# Fitting a helical minibinder to Campylobacter thiosulfate sulfurtransferase

An arginine stands on a loop just ahead of a short helix in the target, thiosulfate sulfurtransferase from Campylobacter. Around it lie the other parts of the site: a tryptophan, methionines, an asparagine-rich loop and the end of the chain. A 70-residue minibinder faces this surface with two helices.

Target sequence: MNIPNNHIVDIRRPSEWMEFGVLEGSKLITFENLNGKINPMFLPLIEQNFKKDDEIVLMCHTALRSKAAMKFLQEKGYSNVKDIKGGAYYFEKMGAKFMPYSGE

Starting binder sequence: NSFELSKDQEEALARIDQLYLELEQLKFRIQKNPGDKKLKKRYRKVRRIYRKIIREVRASIRKQFASLNQ

Here is the predicted structure of the unmutated complex.
Amino acid sequence: MNIPNNHIVDIRRPSEWMEFGVLEGSKLITFENLNGKINPMFLPLIEQNFKKDDEIVLMCHTALRSKAAMKFLQEKGYSNVKDIKGGAYYFEKMGAKFMPYSGE
Amino acid sequence: NSFELSKDQEEALARIDQLYLELEQLKFRIQKNPGDKKLKKRYRKVRRIYRKIIREVRASIRKQFASLNQ
Repeated sequence: MNIPNNHIVDIRRPSEWMEFGVLEGSKLITFENLNGKINPMFLPLIEQNFKKDDEIVLMCHTALRSKAAMKFLQEKGYSNVKDIKGGAYYFEKMGAKFMPYSGE
Repeated sequence: NSFELSKDQEEALARIDQLYLELEQLKFRIQKNPGDKKLKKRYRKVRRIYRKIIREVRASIRKQFASLNQ
């Protein structure tokens, strides 16, 4: 399955980006903070990058976070949101290159 | 031979997550009040600290990983 990297939204926290690296070209937008609160910039940043029917592929380490983000976006009218089982591990299995996160 | 983060590294990662939240909140406030120069100045200051800590933690992790592979 060939998924363009710019369709991928990495919804993990920055500490996870630091620890495990990031997929080059993906969009780095934390969905939930440590306290379980939704990042108030999550939806505005999605709106800046995607139209309602664009493919959005969520990448996370936990199914709970990715399913919550998918439900959130679907409730906002995004019709083509996907959640990949295995998250970052799926992309590693498919040969995707992960780069160190630098904060830029 | 397992790789475990030190307590200092874990604290730095938690601070990175906290600063990211502060940066996102500042961006949100600037969006609502784009003429507020104090908010923009604060954003730039916090962003610089955020990026500095990221560089320092990465260097620390790389050094530890190199030591484990000797």

Every structure and binding effect described here is computed, not measured. The binder's first helix runs from the target's Arg13 and Ser15 toward Met41, while its second meets the target's Met18, Tyr101 and Glu104. Each variant is compared with the template, meaning the best design so far, and all swaps are in the binder.

## R58K

Arg58, in the binder's second helix, rests against target Met18 and hydrogen-bonds to the backbone of target Tyr101. Changing it to lysine is predicted to be neutral, and the template stays. Lysine makes the same contacts, suggesting that either long, positive side chain can serve.

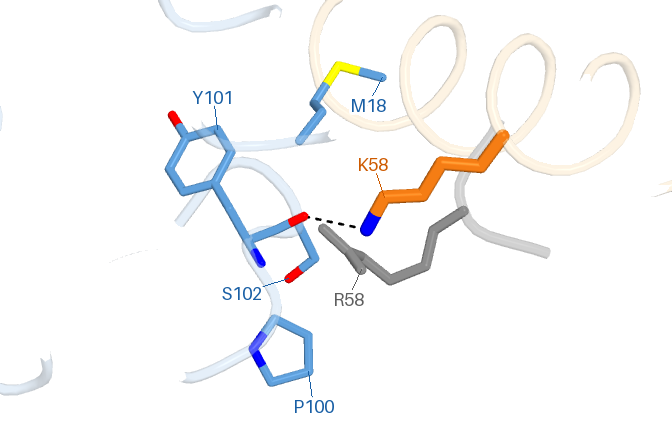
R58K beside target Met18 and Tyr101, with the old side chain gray, the new one orange and target residues blue. Throughout, dashed lines are the polar contacts of just the one model drawn; the description keeps to bonds found in a majority of the models.

## D17K

Asp17, in the first helix, forms a salt bridge with target Arg13 and hydrogen-bonds to the side chain and backbone of target Ser15. With lysine in its place, the modelled interface deteriorates, so aspartate is retained. The variant cannot be placed reliably. Lysine probably brings like charges together, and its ammonium group cannot accept hydrogen bonds as a carboxylate does.

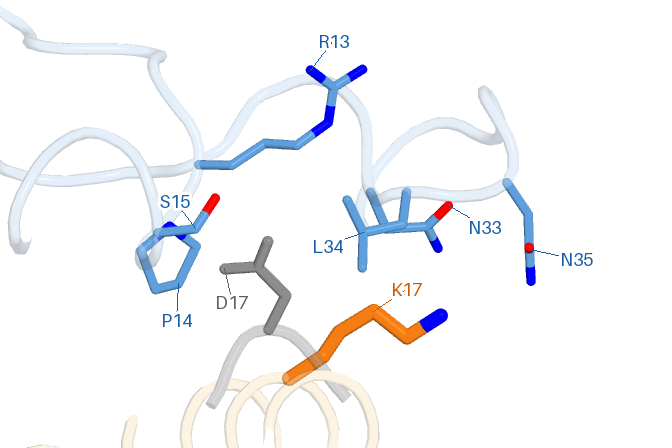
D17K near target Arg13, Pro14 and Ser15.

## Y20H

Tyr20, further along the first helix, lies against the target's Pro14, Trp17 and Thr30 and hydrogen-bonds to the Thr30 backbone. The swap to histidine is predicted to be beneficial, and this variant becomes the template.

His20 keeps the Pro14 and Trp17 contacts but exchanges Thr30 for a hydrogen bond to target Glu104. Nearby, binder Leu21, Leu23 and Glu24 gain contacts with target Pro40, Glu104 and Asn39, respectively. The smaller ring may let the helix settle more comfortably.

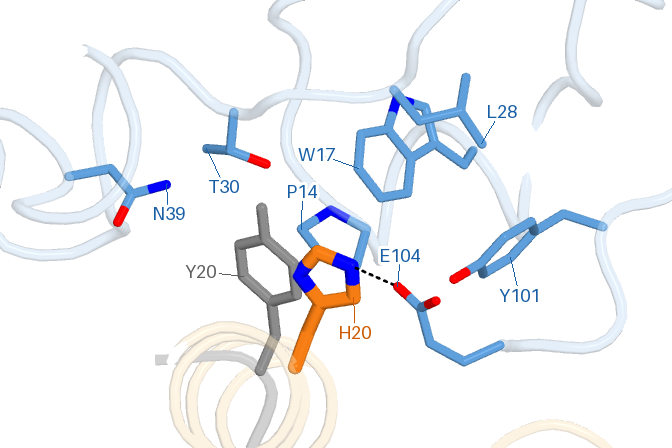
Y20H among target Pro14, Trp17, Thr30 and Glu104.

## L13I

Leu13 in the first helix touches target Ser15 and Met18. Isoleucine here is predicted to be harmless, though without benefit, and is not adopted. It reaches only Ser15, and binder Asp17 loses its hydrogen bonds to that serine. The contacts do not explain why these losses cost so little.

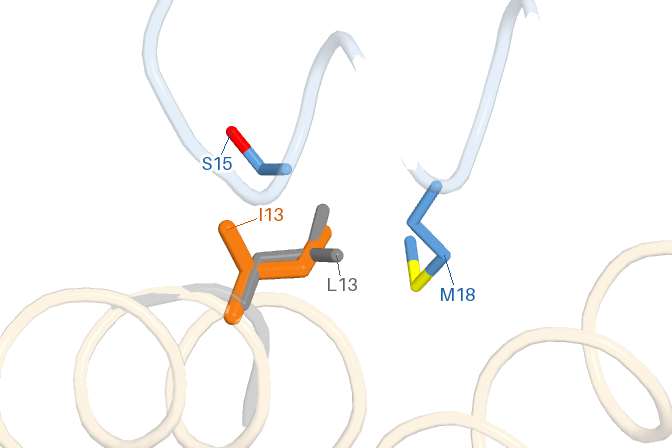
L13I next to target Ser15 and Met18.

## E24I and R58M

Glu24 in the first helix hydrogen-bonds to target Asn39 and leans on target Met41 and Leu45, while binder Arg58 bonds to the target's Tyr101 backbone. A variant with isoleucine and methionine at these positions is less likely to bind, by the model, and is set aside.

Its position on the target is uncertain. Neither new side chain can make the old hydrogen bond, which may matter, but the effects of the swaps cannot be separated.

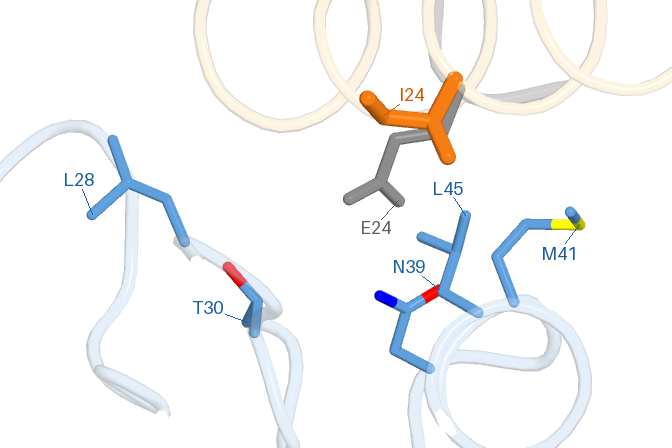
E24I with target Asn39, Met41 and Leu45.

## Y50L

Tyr50 in the second helix hydrogen-bonds to target Tyr101 and sits against target Gly103. Leucine leaves the modelled interface about as good as before, and the template keeps tyrosine.

Leu50 only grazes the target's tail, while binder His20 moves its hydrogen bond from target Glu104 to Tyr101. That shift may compensate for the missing hydroxyl.

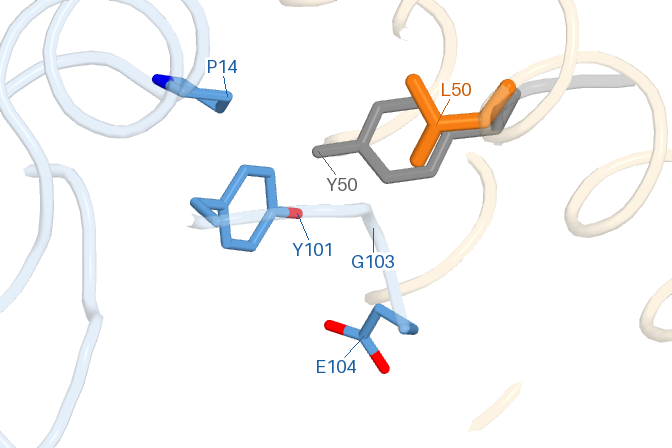
Y50L facing target Tyr101, Gly103 and Glu104.

## E24Q and Y50L

The same swap of Tyr50, the partner of target Tyr101, now accompanies glutamine in place of Glu24, which contacts target Asn39, Met41 and Leu45. The pair is predicted to be deleterious and is not kept.

Gln24 bonds to the backbone of target Leu28 and retains Leu45, Leu50 touches target Gly103, and binder Lys27 loses a salt bridge with target Glu104. Since Y50L alone is neutral, the cost probably comes from E24Q or from the combination.

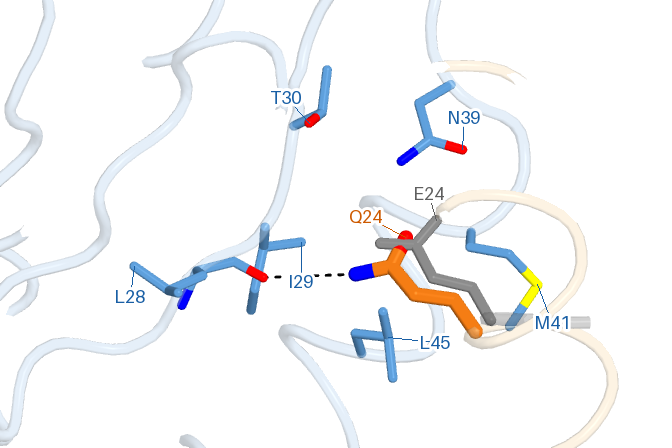
E24Q amid target Leu28, Asn39, Met41 and Leu45.

## D17K with His20 in place

On the present template, Asp17 still pairs with target Arg13 and bonds to target Ser15. Lysine is predicted to be strongly harmful here, and the template is unchanged. No dependable bound arrangement emerges, again consistent with repulsion from the arginine and the loss of a hydrogen-bond acceptor.

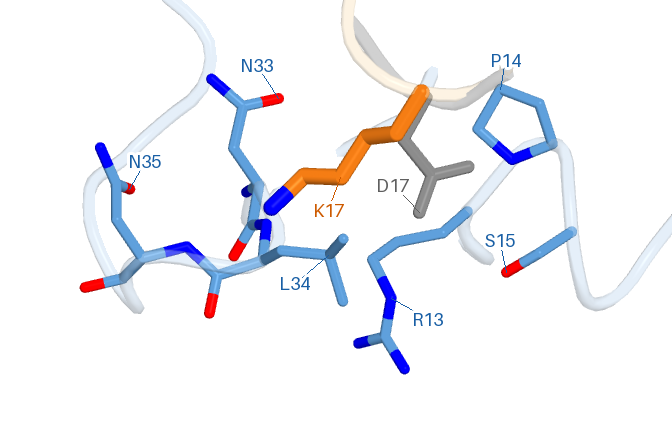
D17K, with the variant laid onto the earlier design's pose, near target Arg13 and Ser15.

## F28I and Q31S

Late in the first helix, Phe28 covers target Met41 and Pro44, and Gln31 hydrogen-bonds to target Gln48. When they become isoleucine and serine, the modelled interface deteriorates, so both original residues stay.

The new contacts cannot be read with confidence. The shorter side chains may fail to reach this target helix, although neither swap is tested alone.

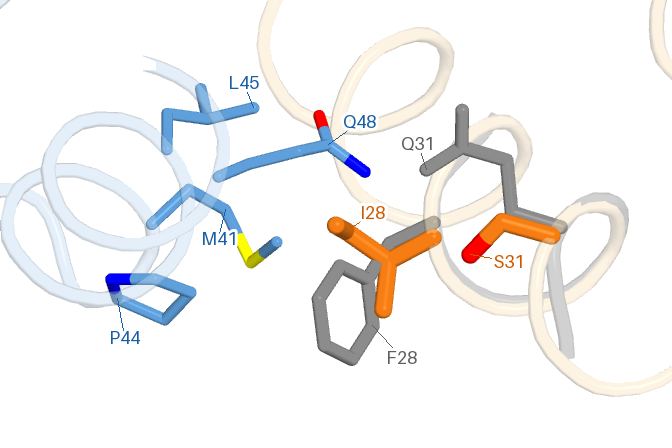
F28I and Q31S opposite target Met41, Pro44 and Gln48.

## Y50M and I61V

In the second helix, methionine replaces Tyr50, which contacts target Tyr101 and Gly103, and valine replaces Ile61, which just brushes target Met18. Together the swaps are predicted to be harmful, and neither is carried forward.

The model gives no trustworthy placement. Because position 50 tolerates leucine and Ile61 is peripheral, the old contacts offer no clear explanation.

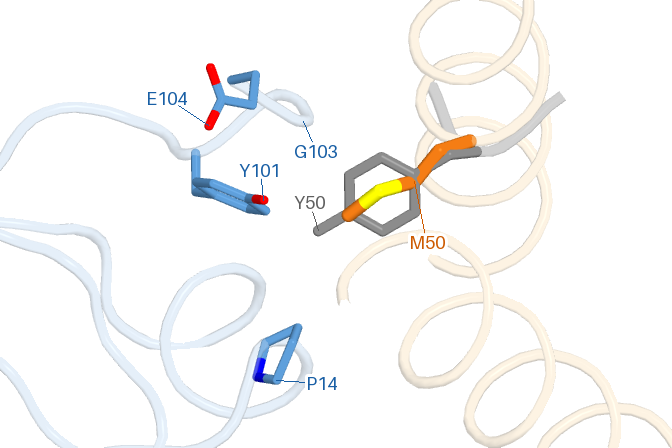
Y50M near target Tyr101, Gly103 and Glu104.

## E24G

Glycine removes the side chain of binder Glu24, along with its hydrogen bond to target Asn39 and its packing against target Met41 and Leu45. The modelled interface improves greatly, making this variant the template.

Gly24 itself hardly meets the target, but its neighbours gain contacts: binder Asp17 with target Ser15, Lys27 with target Met41, and Phe28 with target Pro40. Binder His20 and Leu21 let go of target Glu104 and Pro40, respectively. Glycine usually destabilizes a helix, yet here it may allow a better seating and remove a charge from a nonpolar patch. A side chain can make plausible contacts and still be in the way.

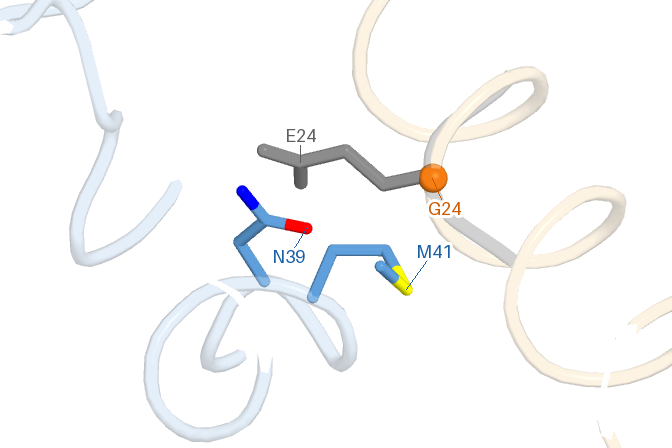
E24G, with the old binder laid onto the new pose, beside target Asn39 and Met41.

## L13A and Y50V

Binder Leu13 lies on target Ser15 and Met18, and binder Tyr50 meets target Tyr101 and Gly103. Trimming them to alanine and valine makes the design far less likely to bind, by the model, and the template stands.

The variant has no well-defined pose. Losing bulk from both helices may leave them poorly supported, but the share of each swap is unknown.

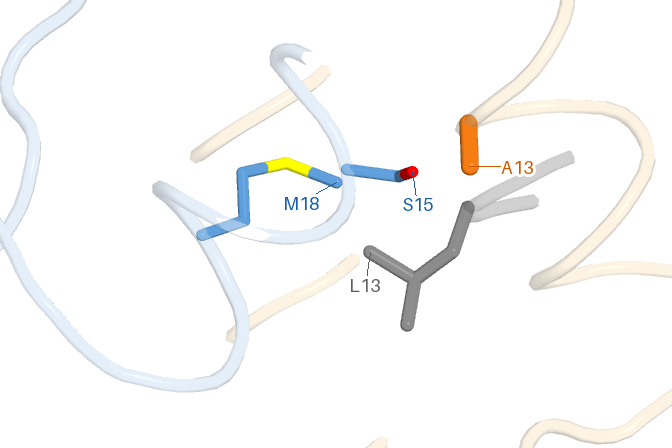
L13A alongside target Ser15 and Met18.

## K27L and V57Y

Lys27 in the first helix touches target Met41, and Val57 in the second touches target Met18. Their replacement by leucine and tyrosine is predicted to be helpful, and both swaps enter the template.

Each new residue keeps its methionine partner. Binder Leu13 gains target Glu19, while binder Ile54 loses target Tyr101. Methionine packs well with aliphatic and aromatic groups, so either swap, or both, could account for the gain.

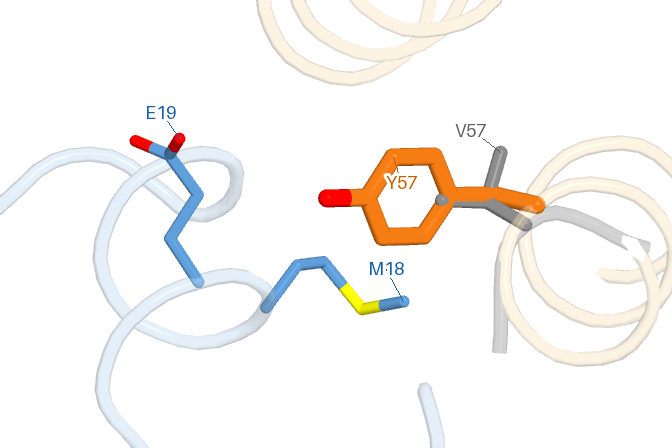
V57Y by target Met18 and Glu19.

## L21M

Leu21 in the first helix meets the target loop at Asn33 and Lys37. With methionine there, the design is more likely to bind, by the model, and becomes the template.

Met21 keeps Asn33 and contacts target Asn39 instead of Lys37. Its flexible, unbranched chain may follow the loop's contour better.

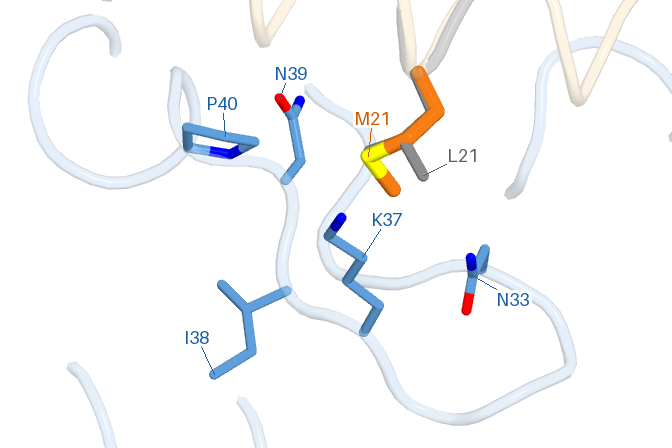
L21M against target Asn33, Lys37 and Asn39.

## R58T

Binder Arg58 still donates a hydrogen bond to the backbone of target Tyr101. Shortening it to threonine is predicted to be neutral, and arginine remains.

Thr58 loses that bond and only skims target Met18, while binder Ile54 picks up target Ser102. The backbone bond appears dispensable on this template.

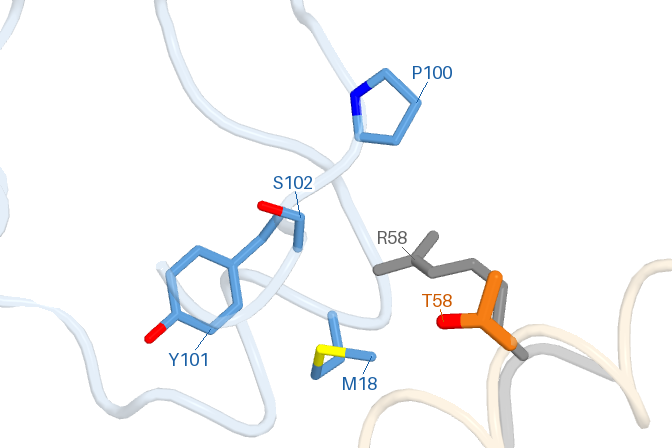
R58T with target Met18, Tyr101 and Ser102.

## R51K

Arg51 in the second helix forms a salt bridge with Glu104, the target's last residue. Lysine is predicted to make no appreciable difference and is not taken up.

Lys51 scarcely reaches target Gly103 and Glu104. A salt bridge at a chain end, probably mobile and exposed to water, may contribute little.

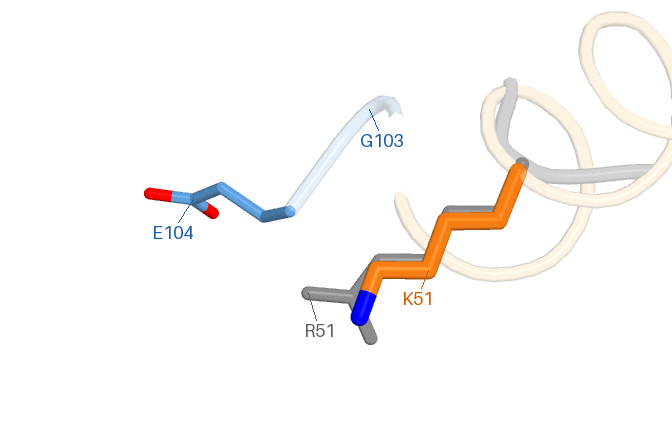
R51K near target Gly103 and Glu104.

## M21Q and Y50A

Glutamine replaces binder Met21, which rests on target Asn33 and Asn39, and alanine replaces binder Tyr50, which bonds to target Tyr101. The combination is predicted to be highly deleterious and is dropped.

No reliable contacts can be assigned. Glutamine resembles methionine in length but is costlier to remove from water, and alanine may leave a gap that leucine would partly fill. Either could contribute.

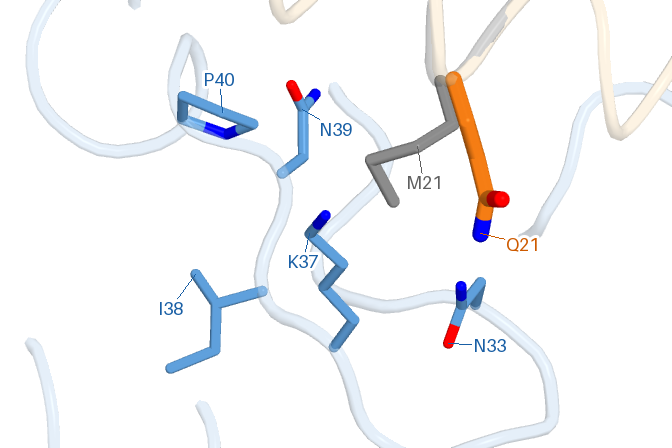
M21Q, with the variant laid onto the earlier design's pose, beside target Asn33 and Asn39.

## H20E and G24D

Binder His20 sits against target Pro14 and Trp17, and binder Gly24 lies just off target Asn39, Pro40 and Met41. When they become glutamate and aspartate, the modelled interface deteriorates sharply, and the template is retained.

The binder's placement is unresolved. Aspartate may restore the crowding and charge that glycine relieved, while glutamate lacks a ring to set against Pro14 and Trp17. This variant does not distinguish the causes.

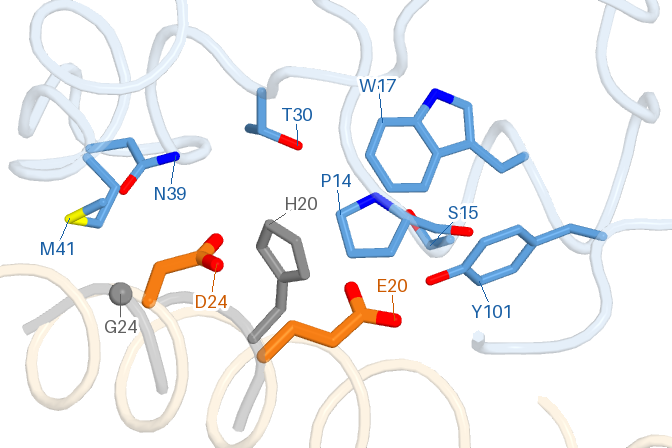
H20E and G24D, with the variant laid onto the earlier design's pose, near target Pro14, Trp17, Asn39 and Met41.

## D17Q

Binder Asp17 now touches target Pro14 as well as bridging to target Arg13 and bonding to target Ser15. Glutamine in its place is predicted to be very harmful, so aspartate stays.

The model finds no convincing fit. Glutamine is uncharged, so repulsion alone cannot explain the results at this position. The site seems to favor a short, negative side chain that engages Arg13 and Ser15 together.

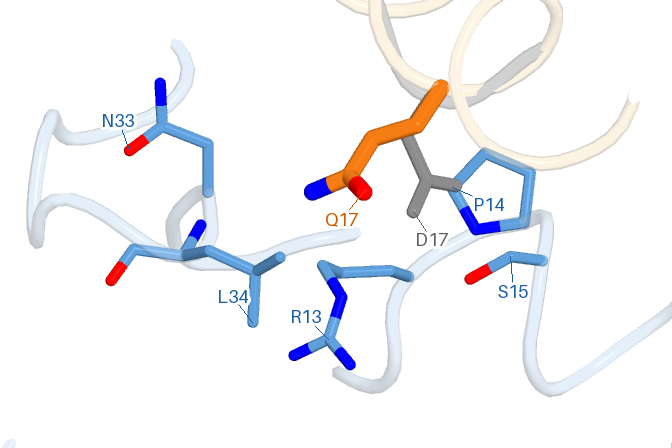
D17Q, with the variant laid onto the earlier design's pose, by target Arg13, Pro14 and Ser15.

## The final design: Y20H, L21M, E24G, K27L and V57Y

The best design is the template established by L21M. By the model, it is far more likely to bind than the starting design, and its interface is predicted with confidence.

Final binder sequence: NSFELSKDQEEALARIDQLHMELGQLLFRIQKNPGDKKLKKRYRKVRRIYRKIIREYRASIRKQFASLNQ

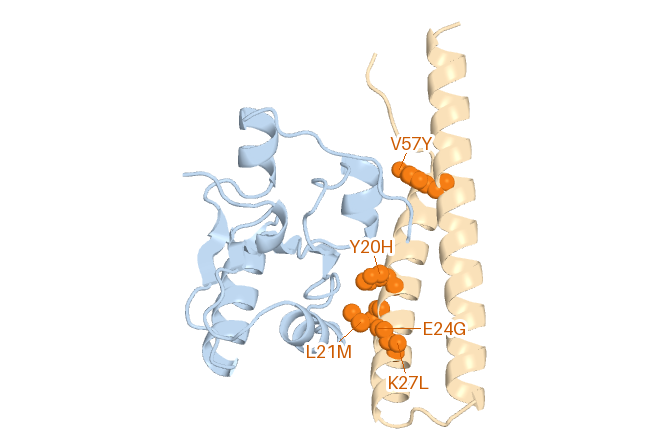
The whole final complex, with the target pale blue, the binder pale orange and side chains that differ from the start as orange spheres.

## What the target wants from a binder

The predictions favor aspartate at binder position 17, facing target Arg13 and Ser15, and glycine at 24, where the first helix passes target Asn39 and Met41. Between them, they prefer histidine to tyrosine at 20, against target Pro14 and Trp17, and methionine to leucine at 21, along the target's asparagine loop.

They also favor nonpolar or aromatic cover for the target's methionines: binder Leu27 and Phe28 on Met41, and binder Leu13, Ile54 and Tyr57 on Met18. This evidence is less direct, since it rests largely on paired swaps and Ile54 is never varied. The polar contacts from binder positions 50, 51 and 58 to the target's tail each appear replaceable, although every paired swap involving Tyr50 fares worse.

The predictions argue against lysine or glutamine at 17, against restoring bulk or charge at 24, and against shrinking 13 with 50 or 28 with 31. Overall, they favor a first helix held by its aspartate, given room at its glycine and supported by packing on both methionines.